# A nanobody against a bacterial HTH iclR-type domain-containing protein

Target sequence: MPLLDQKKNKSFLLVLNQLKQIDPEFPIQYAICLAEIAECEGCSLTDLSEKTGLALSTVSRIVGALSNYRQKGEAYGLVDMRVSETERRKKELFLTEKGLHTLTKILSSFE

Starting nanobody: QVQLQESGGGLVQPGGSLRLSCAASGTSLQNNILGWYRQAPGKERELVASITKGGTTVYAESVEGRFTISRDNVKNTLYLQMNSLKPEDTAMYYCRDFFTGSWGQGTQVTVSS

Computed backbone of the complex, before any changes:
Amino acid sequence: MPLLDQKKNKSFLLVLNQLKQIDPEFPIQYAICLAEIAECEGCSLTDLSEKTGLALSTVSRIVGALSNYRQKGEAYGLVDMRVSETERRKKELFLTEKGLHTLTKILSSFE
Amino acid sequence: QVQLQESGGGLVQPGGSLRLSCAASGTSLQNNILGWYRQAPGKERELVASITKGGTTVYAESVEGRFTISRDNVKNTLYLQMNSLKPEDTAMYYCRDFFTGSWGQGTQVTVSS
């Protein structure tokens, strides 16, 4: 009786280890936000709040940590937050080069 | 179902250039993270370059400065311009849509004196 699909489980472990390379205590909500931003570059903080089901204040703090803002520990530098030229209060979310590099390493763990 | 088809490979001498194309059918590539991978005989597939919707790019160290990834959303096509080719660039080249996980069939690039 097979207990685990060893190939799929190895892929799962590789993904988890890639997240640990970002930070040994990288929060799962940060990983979720990073993935949502990757699927919808140009989306606003409000869009991210709706997609994740997290409060806007929570999403704003997470995006701050994922960008250059340091609230606790190091800023990760994975996301670039830009103010919309047409809507001054709208902030649009993009991956940085470091964010793209990090994400493609994670995604390469899947075959 | 998404189908990816690479083209533009061939045999070139060291120092030469090739431009690879990856055409998609069955879906639009415009919002996706896209990439080129390569696999040399007896080696694992490795990421060569990737590009986001917003135009952010990353390259493997071995190709940086020589290869350029780009996309044309109107033609629904991903490109890889390869300049200053070296024998170690010899491989099967694959495009990938990271969101669908889809791969193309590959196009062979051979760099030989």

All the structures and outcomes here came from computational prediction, and none was confirmed by experiment.

## Around the target's E39 and E41

Let's begin with F99I in the nanobody's CDR3, numbering straight along the chain. Predicted affinity stayed about the same. The phenylalanine had packed against the target's A38 and E39, whereas isoleucine reached only E39, and the binder's I33 traded L100 for A38. The aromatic ring seemed dispensable, but the starting design remained the current lead.

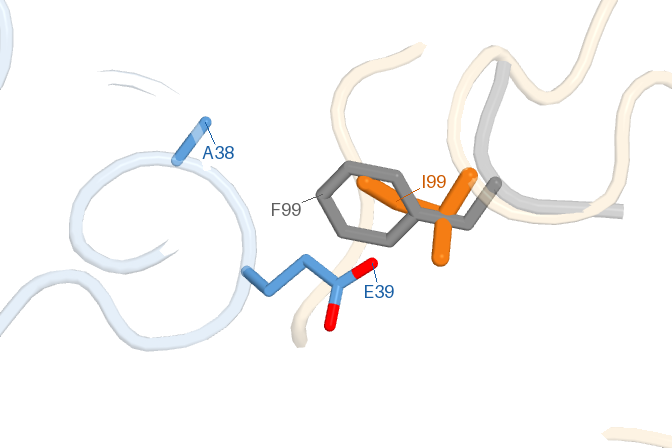
F99I beside A38 and E39, with the old side chain gray, the new one orange and target residues blue. In every panel, a dashed line is a polar contact in that particular model; the description keeps to bonds found in a majority of the models.

With T52Y, in CDR2, predicted affinity fell sharply. Threonine had hydrogen-bonded to the target's E41 while nestling against L95 and L100. With tyrosine, the model found no reliable way to place the nanobody, perhaps because the ring was too big for that space.

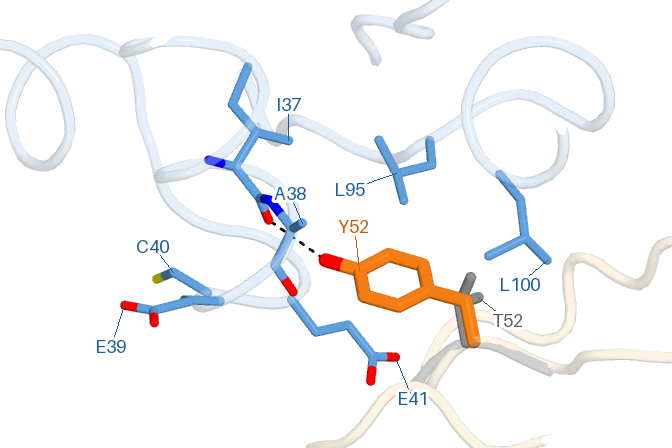
T52Y among the target's E41, L95 and L100.

N31L, in CDR1, raised predicted affinity and became the current lead. Asparagine had only grazed the target's E39, and leucine made no consistent contact, so any benefit was probably indirect. The binder's N32 now met E39, T56 met T96 and F99 met L107, while K53 lost its hold on E41.

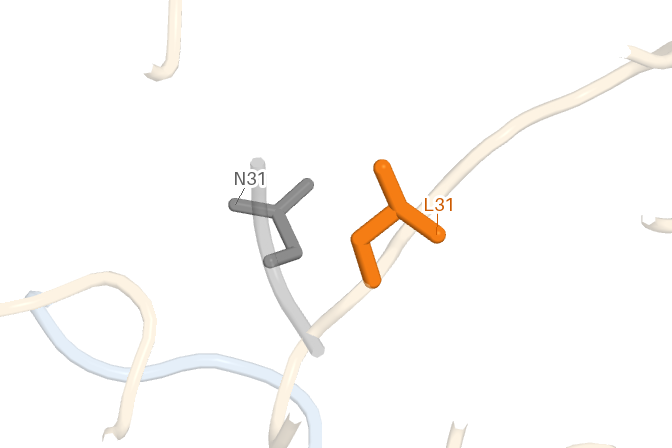
N31L, with the old binder overlaid on the new pose and no target residue near enough to draw.

The next mutant combined T52S with F99I, and predicted affinity rose again. Serine gave up the hydrogen bond to the target's E41 but stayed against L100, and isoleucine kept A38 and E39 while releasing L107. Nearby, the binder's I33 gained L95, L47 packed against T104, and S50 hydrogen-bonded to T104. Smaller side chains may have let the surfaces settle together. F99I had been neutral in a different background, which could not establish either mutation's share here. Both joined the current lead.

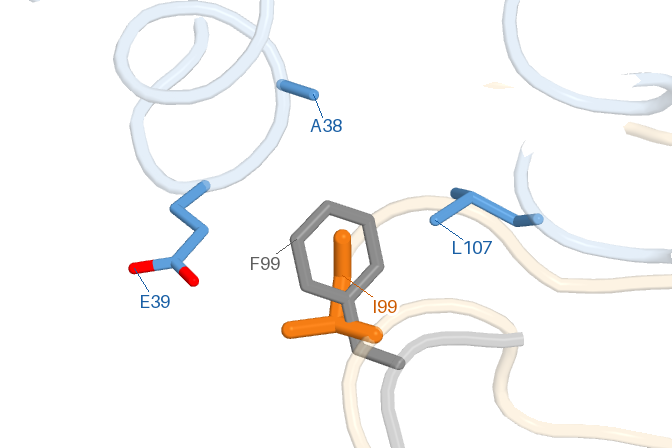
F99I from the double mutant, near the target's A38, E39 and L107.

## CDR1 and the target surface beneath it

Predicted affinity dropped steeply with I33K. This CDR1 isoleucine had rested on three target leucines, L95, L100 and L103, and the lysine mutant gave no convincing complex. Burying a charge among leucines costs it its surrounding water with little in return, a likely explanation.

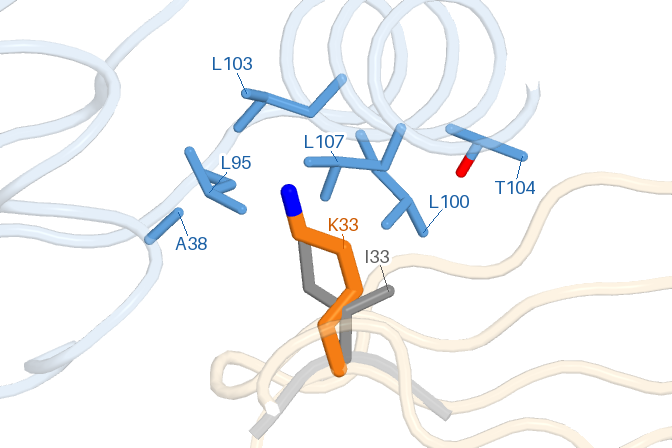
I33K overlaid on the earlier pose, near the target's L95, L100 and L103.

Next door, N32D lowered predicted affinity. Aspartate still packed against the target's E39, as asparagine had, but it brought a negative charge to an acidic neighbor, and repulsion may have followed. The binder's I33 lost L95, K53 lost its packing with E41, and I99 lost A38, although S52 gained a hydrogen bond to E41.

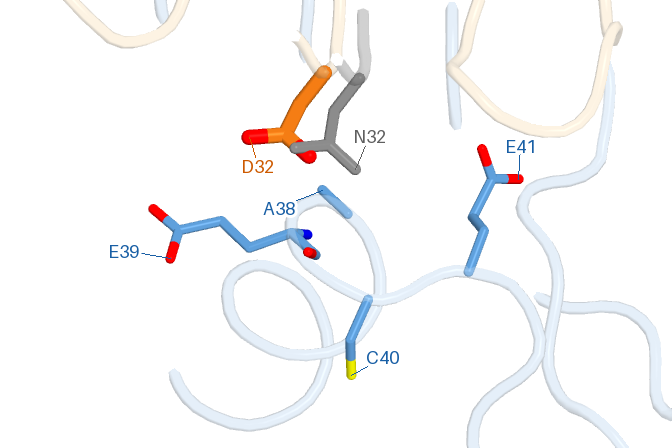
N32D beside the target's E39 and E41.

## Along the helix from L100 to S108

Pairing S52D with I99V brought a large fall in predicted affinity. Serine had touched the target's L100, and isoleucine its A38 and E39, but the mutant had no dependable binding pose. An aspartate between L100 and the acidic E41 looked unfavorable, though this pair alone could not separate the two effects.

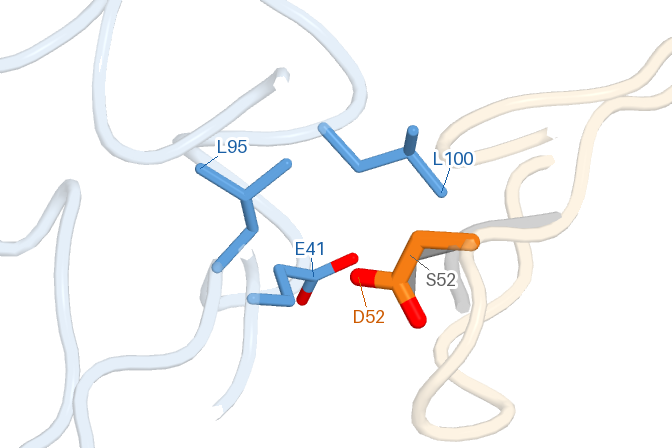
S52D overlaid on the earlier pose, near the target's E41, L95 and L100.

S50Y, in CDR2, also sent predicted affinity far down. Tyrosine packed against the target's L100 and T104, at the price of serine's hydrogen bond to T104. The binder's L47 lost T104 too, and R96 exchanged its hydrogen bond to the F110 backbone for a salt bridge with E111. Notice that attractive new contacts did not rescue this mutant. The ring may have wedged the surfaces out of their earlier fit.

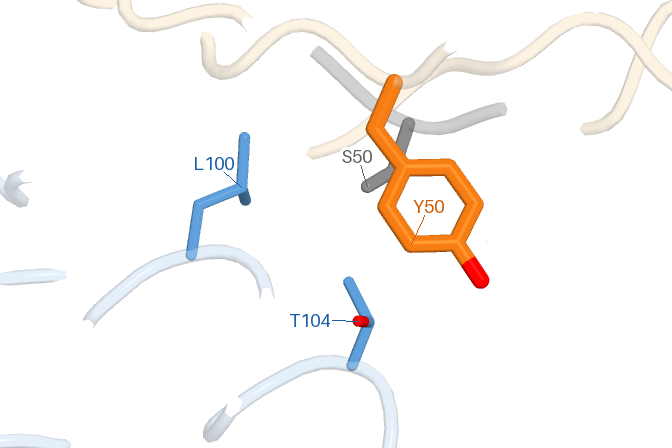
S50Y against the target's L100 and T104.

For F98L, in CDR3, predicted affinity rose. Leucine covered the same target residues as phenylalanine, T104 and L107, and the binder's S50 added packing against T104 to its hydrogen bond. A smaller hydrophobic side chain plausibly let this helix sit closer. The current lead now carried N31L, T52S, F98L and F99I.

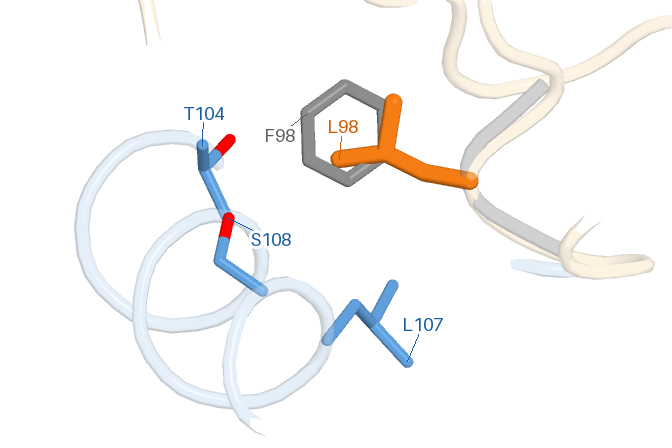
F98L next to the target's T104, L107 and S108.

Then came S50L with K53Q, both in CDR2, and predicted affinity fell a long way. Like tyrosine, leucine at 50 touched the target's L100 and T104 without the hydrogen bond. Glutamine at 53 preserved the backbone hydrogen bond to E41 but lost lysine's packing and positive charge. The framework loosened as well, with Y37 losing its bond to S108 and L47 leaving T104. The resemblance to S50Y suggested crowding at 50, although K53Q could have contributed.

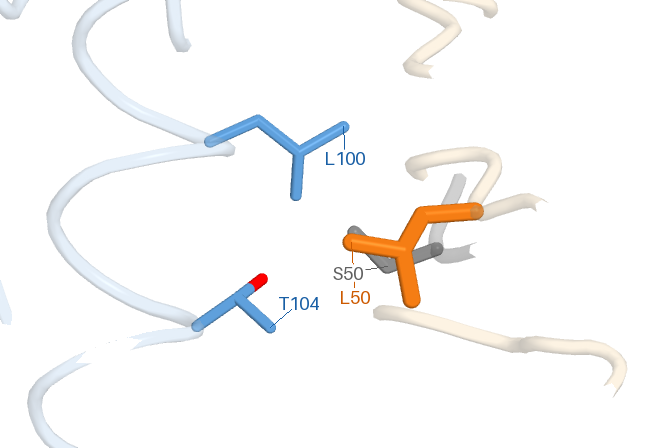
S50L from the double mutant, facing the target's L100 and T104.

## The leucine patch and its borders

I33V together with S52G left predicted affinity essentially unchanged, and the current lead stayed in place. Valine retained only L100 of the three target leucines, and glycine merely brushed E41 and L100. The lost contacts did not account for so steady a result, but smaller side chains were apparently tolerated at these two positions together.

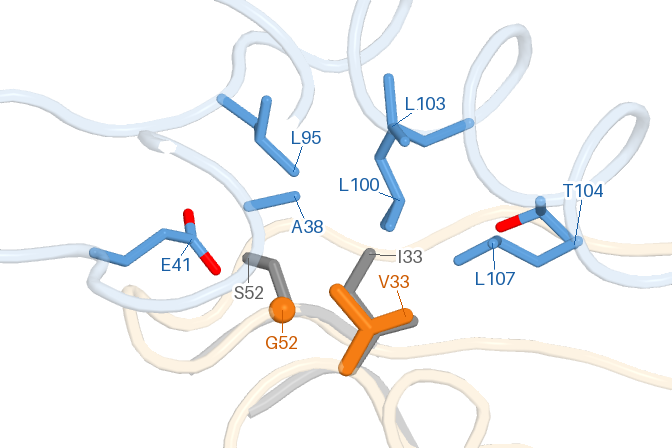
I33V and S52G near the target's E41, L95, L100 and L103.

Predicted affinity fell when R96K was combined with I99Y in CDR3. Arginine had hydrogen-bonded to the backbone of the target's F110, while lysine hardly reached that area despite having the same charge. Tyrosine kept E39 and swapped A38 for L107, and the binder's N32 lost its contacts with E39. Lysine's shorter reach, tyrosine's bulk or both might have been responsible.

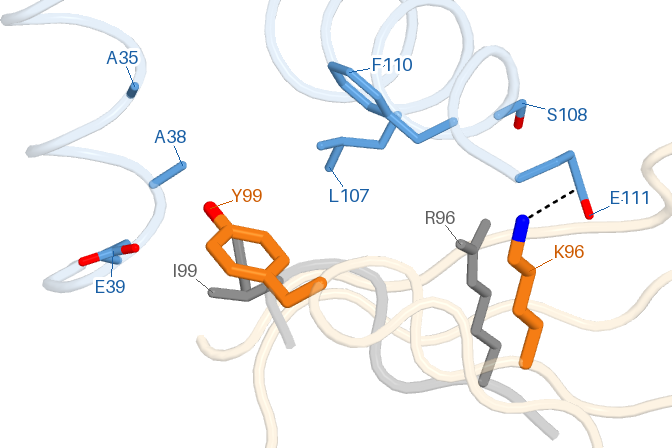
R96K and I99Y, with the target's A38, E39, L107 and F110.

S52N with L98R produced a steep drop in predicted affinity. The original residues had packed against the target's L100 and against T104 and L107, respectively, and the mutant could not be placed with confidence. Asparagine added polar bulk and arginine put a charge on a largely hydrophobic contact, so either could have disrupted the fit.

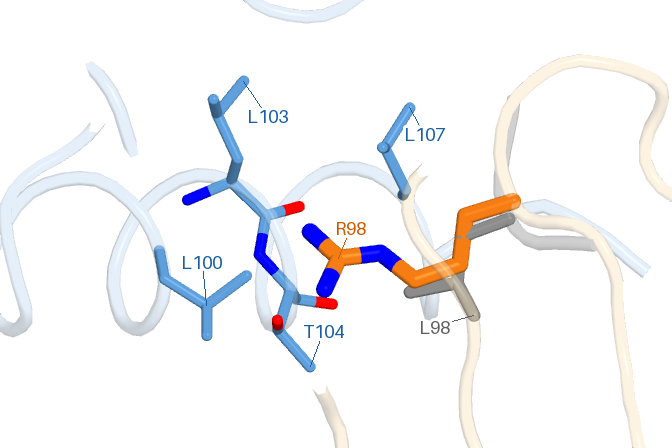
L98R overlaid on the earlier pose, near the target's T104 and L107.

## CDR2 beside E41

With I51L and G54K, predicted affinity fell heavily. Position 51 only skimmed the target's L100 with either side chain. Lysine at 54 did more than glycine had, packing against E41 and F94 and bonding to E41 through its backbone. Yet the binder's N32 left E39, and I33 left L95. Glycine permits backbone turns that other residues resist, so the loop may have been strained, though I51L could also have altered its support.

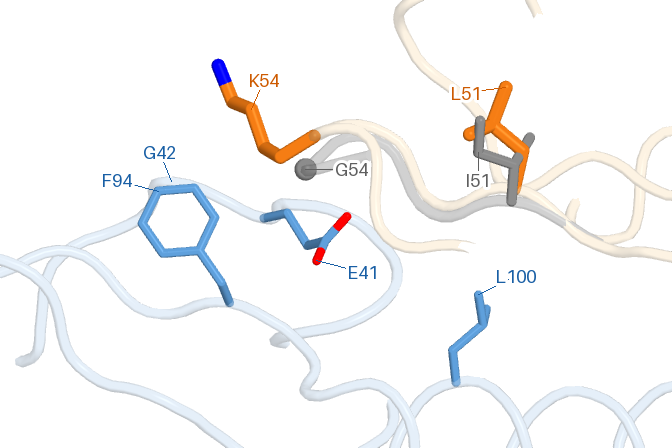
I51L and G54K, with the target's E41, F94 and L100.

S52V on its own lowered predicted affinity. Valine added packing against the target's E41 and kept L100, but the binder's I33 lost L95 and L103, and S50 lost its packing with T104. Even modest extra bulk seemed to displace neighbors, consistent with the earlier gain in the mutant that replaced threonine with serine.

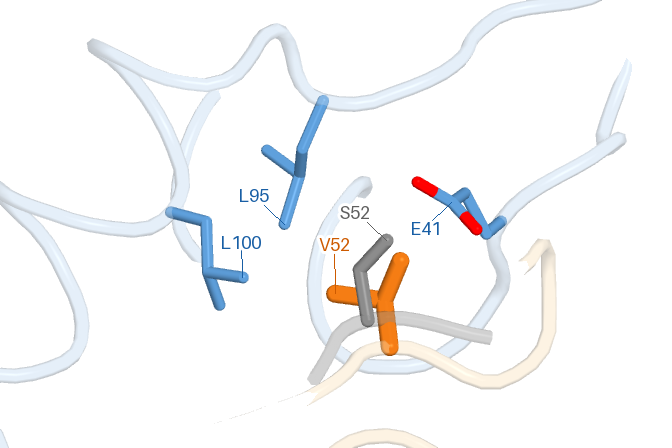
S52V between the target's E41, L95 and L100.

When S52D was tested alone, predicted affinity plunged. Where serine had sat against the target's L100, aspartate left the model without a credible complex, probably because its charge was crowded between leucines and E41. This mutation was therefore enough for a loss like that seen in its pairing with I99V, whose own effect remained unknown.

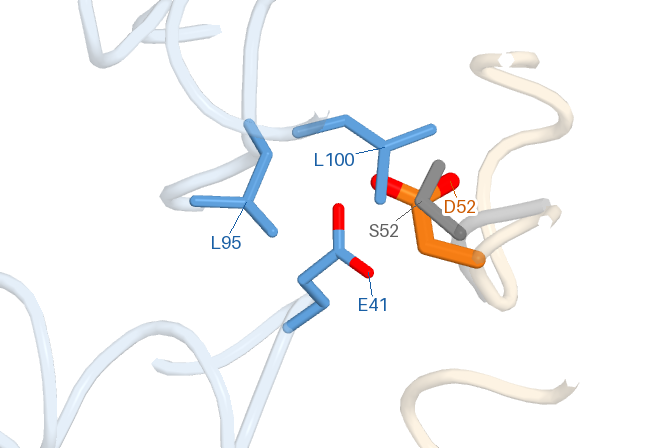
S52D alone, overlaid on the earlier pose beside the target's E41, L95 and L100.

## CDR1 between E39 and the leucines

N32L cut predicted affinity severely. In the current lead, asparagine both packed against the target's E39 and hydrogen-bonded to its backbone, whereas leucine held no stable contact. The binder's K53 formed a salt bridge and a hydrogen bond with E39, but I33 lost all three leucines. Taken with N32D, this suggested a need for a neutral hydrogen-bond donor that also helped position the loop.

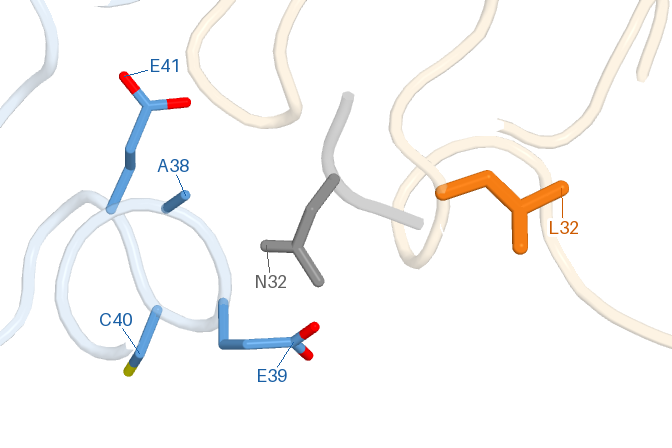
N32L near the target's A38, E39 and E41.

For I33P, too, the fall in predicted affinity was large. Proline gave up isoleucine's packing against L95, L100 and L103, only glancing off the target's A38 and L100, and the binder's N32 lost E39. Because valine had been tolerated alongside S52G, proline's constrained backbone may have mattered beyond its small size.

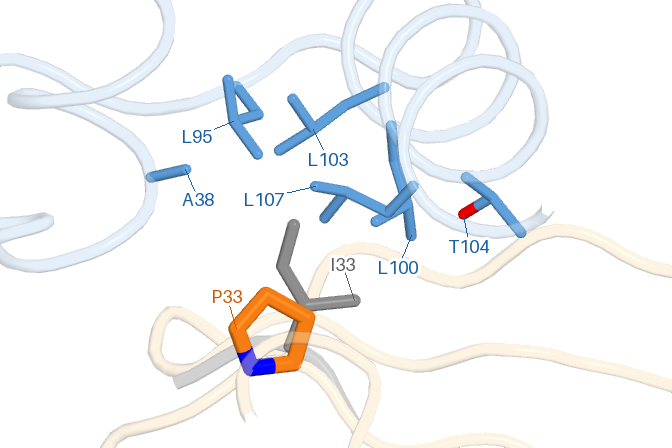
I33P near the target's A38, L95, L100 and L103.

## The whole interface

The best design overall carried N31L, T52S, F98L and F99I. Its predicted affinity was far above that of the starting nanobody, and its interface was modelled with confidence.

Its sequence: QVQLQESGGGLVQPGGSLRLSCAASGTSLQLNILGWYRQAPGKERELVASISKGGTTVYAESVEGRFTISRDNVKNTLYLQMNSLKPEDTAMYYCRDLITGSWGQGTQVTVSS

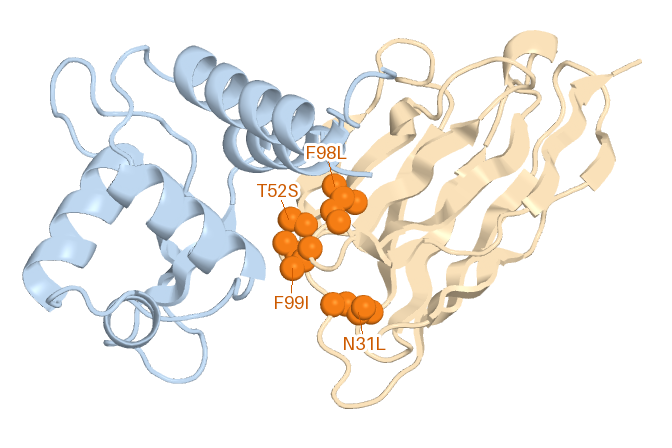
The final complex, with the target pale blue, the binder pale orange and the side chains that differ from the start as orange spheres.

So what did this target want? The predictions favored moderately sized hydrophobic side chains along its helix: isoleucine at binder position 33 against L95, L100 and L103, and leucine at 98 against T104 and L107. Isoleucine or phenylalanine served at 99, beside A38 and E39. Leucine at 31 was preferred despite making no lasting contact.

They also favored small residues in CDR2, with serine at 50 to hydrogen-bond to the target's T104 and serine, or perhaps glycine, at 52. Asparagine at 32 supplied a neutral bond to the E39 backbone. The binder's K53, G54 and R96 seemed worth keeping, though each was changed only in a pair. Its Y37, L47, T56 and V58 also contacted the target but were never varied.

The predictions argued against bulk at binder positions 50 and 52, acidic residues at 32 and 52, leucine at 32, and lysine or proline at 33. Several mutants gained a hydrogen bond or salt bridge and still fell in predicted affinity, so a new contact was best judged by what its neighbors gave up.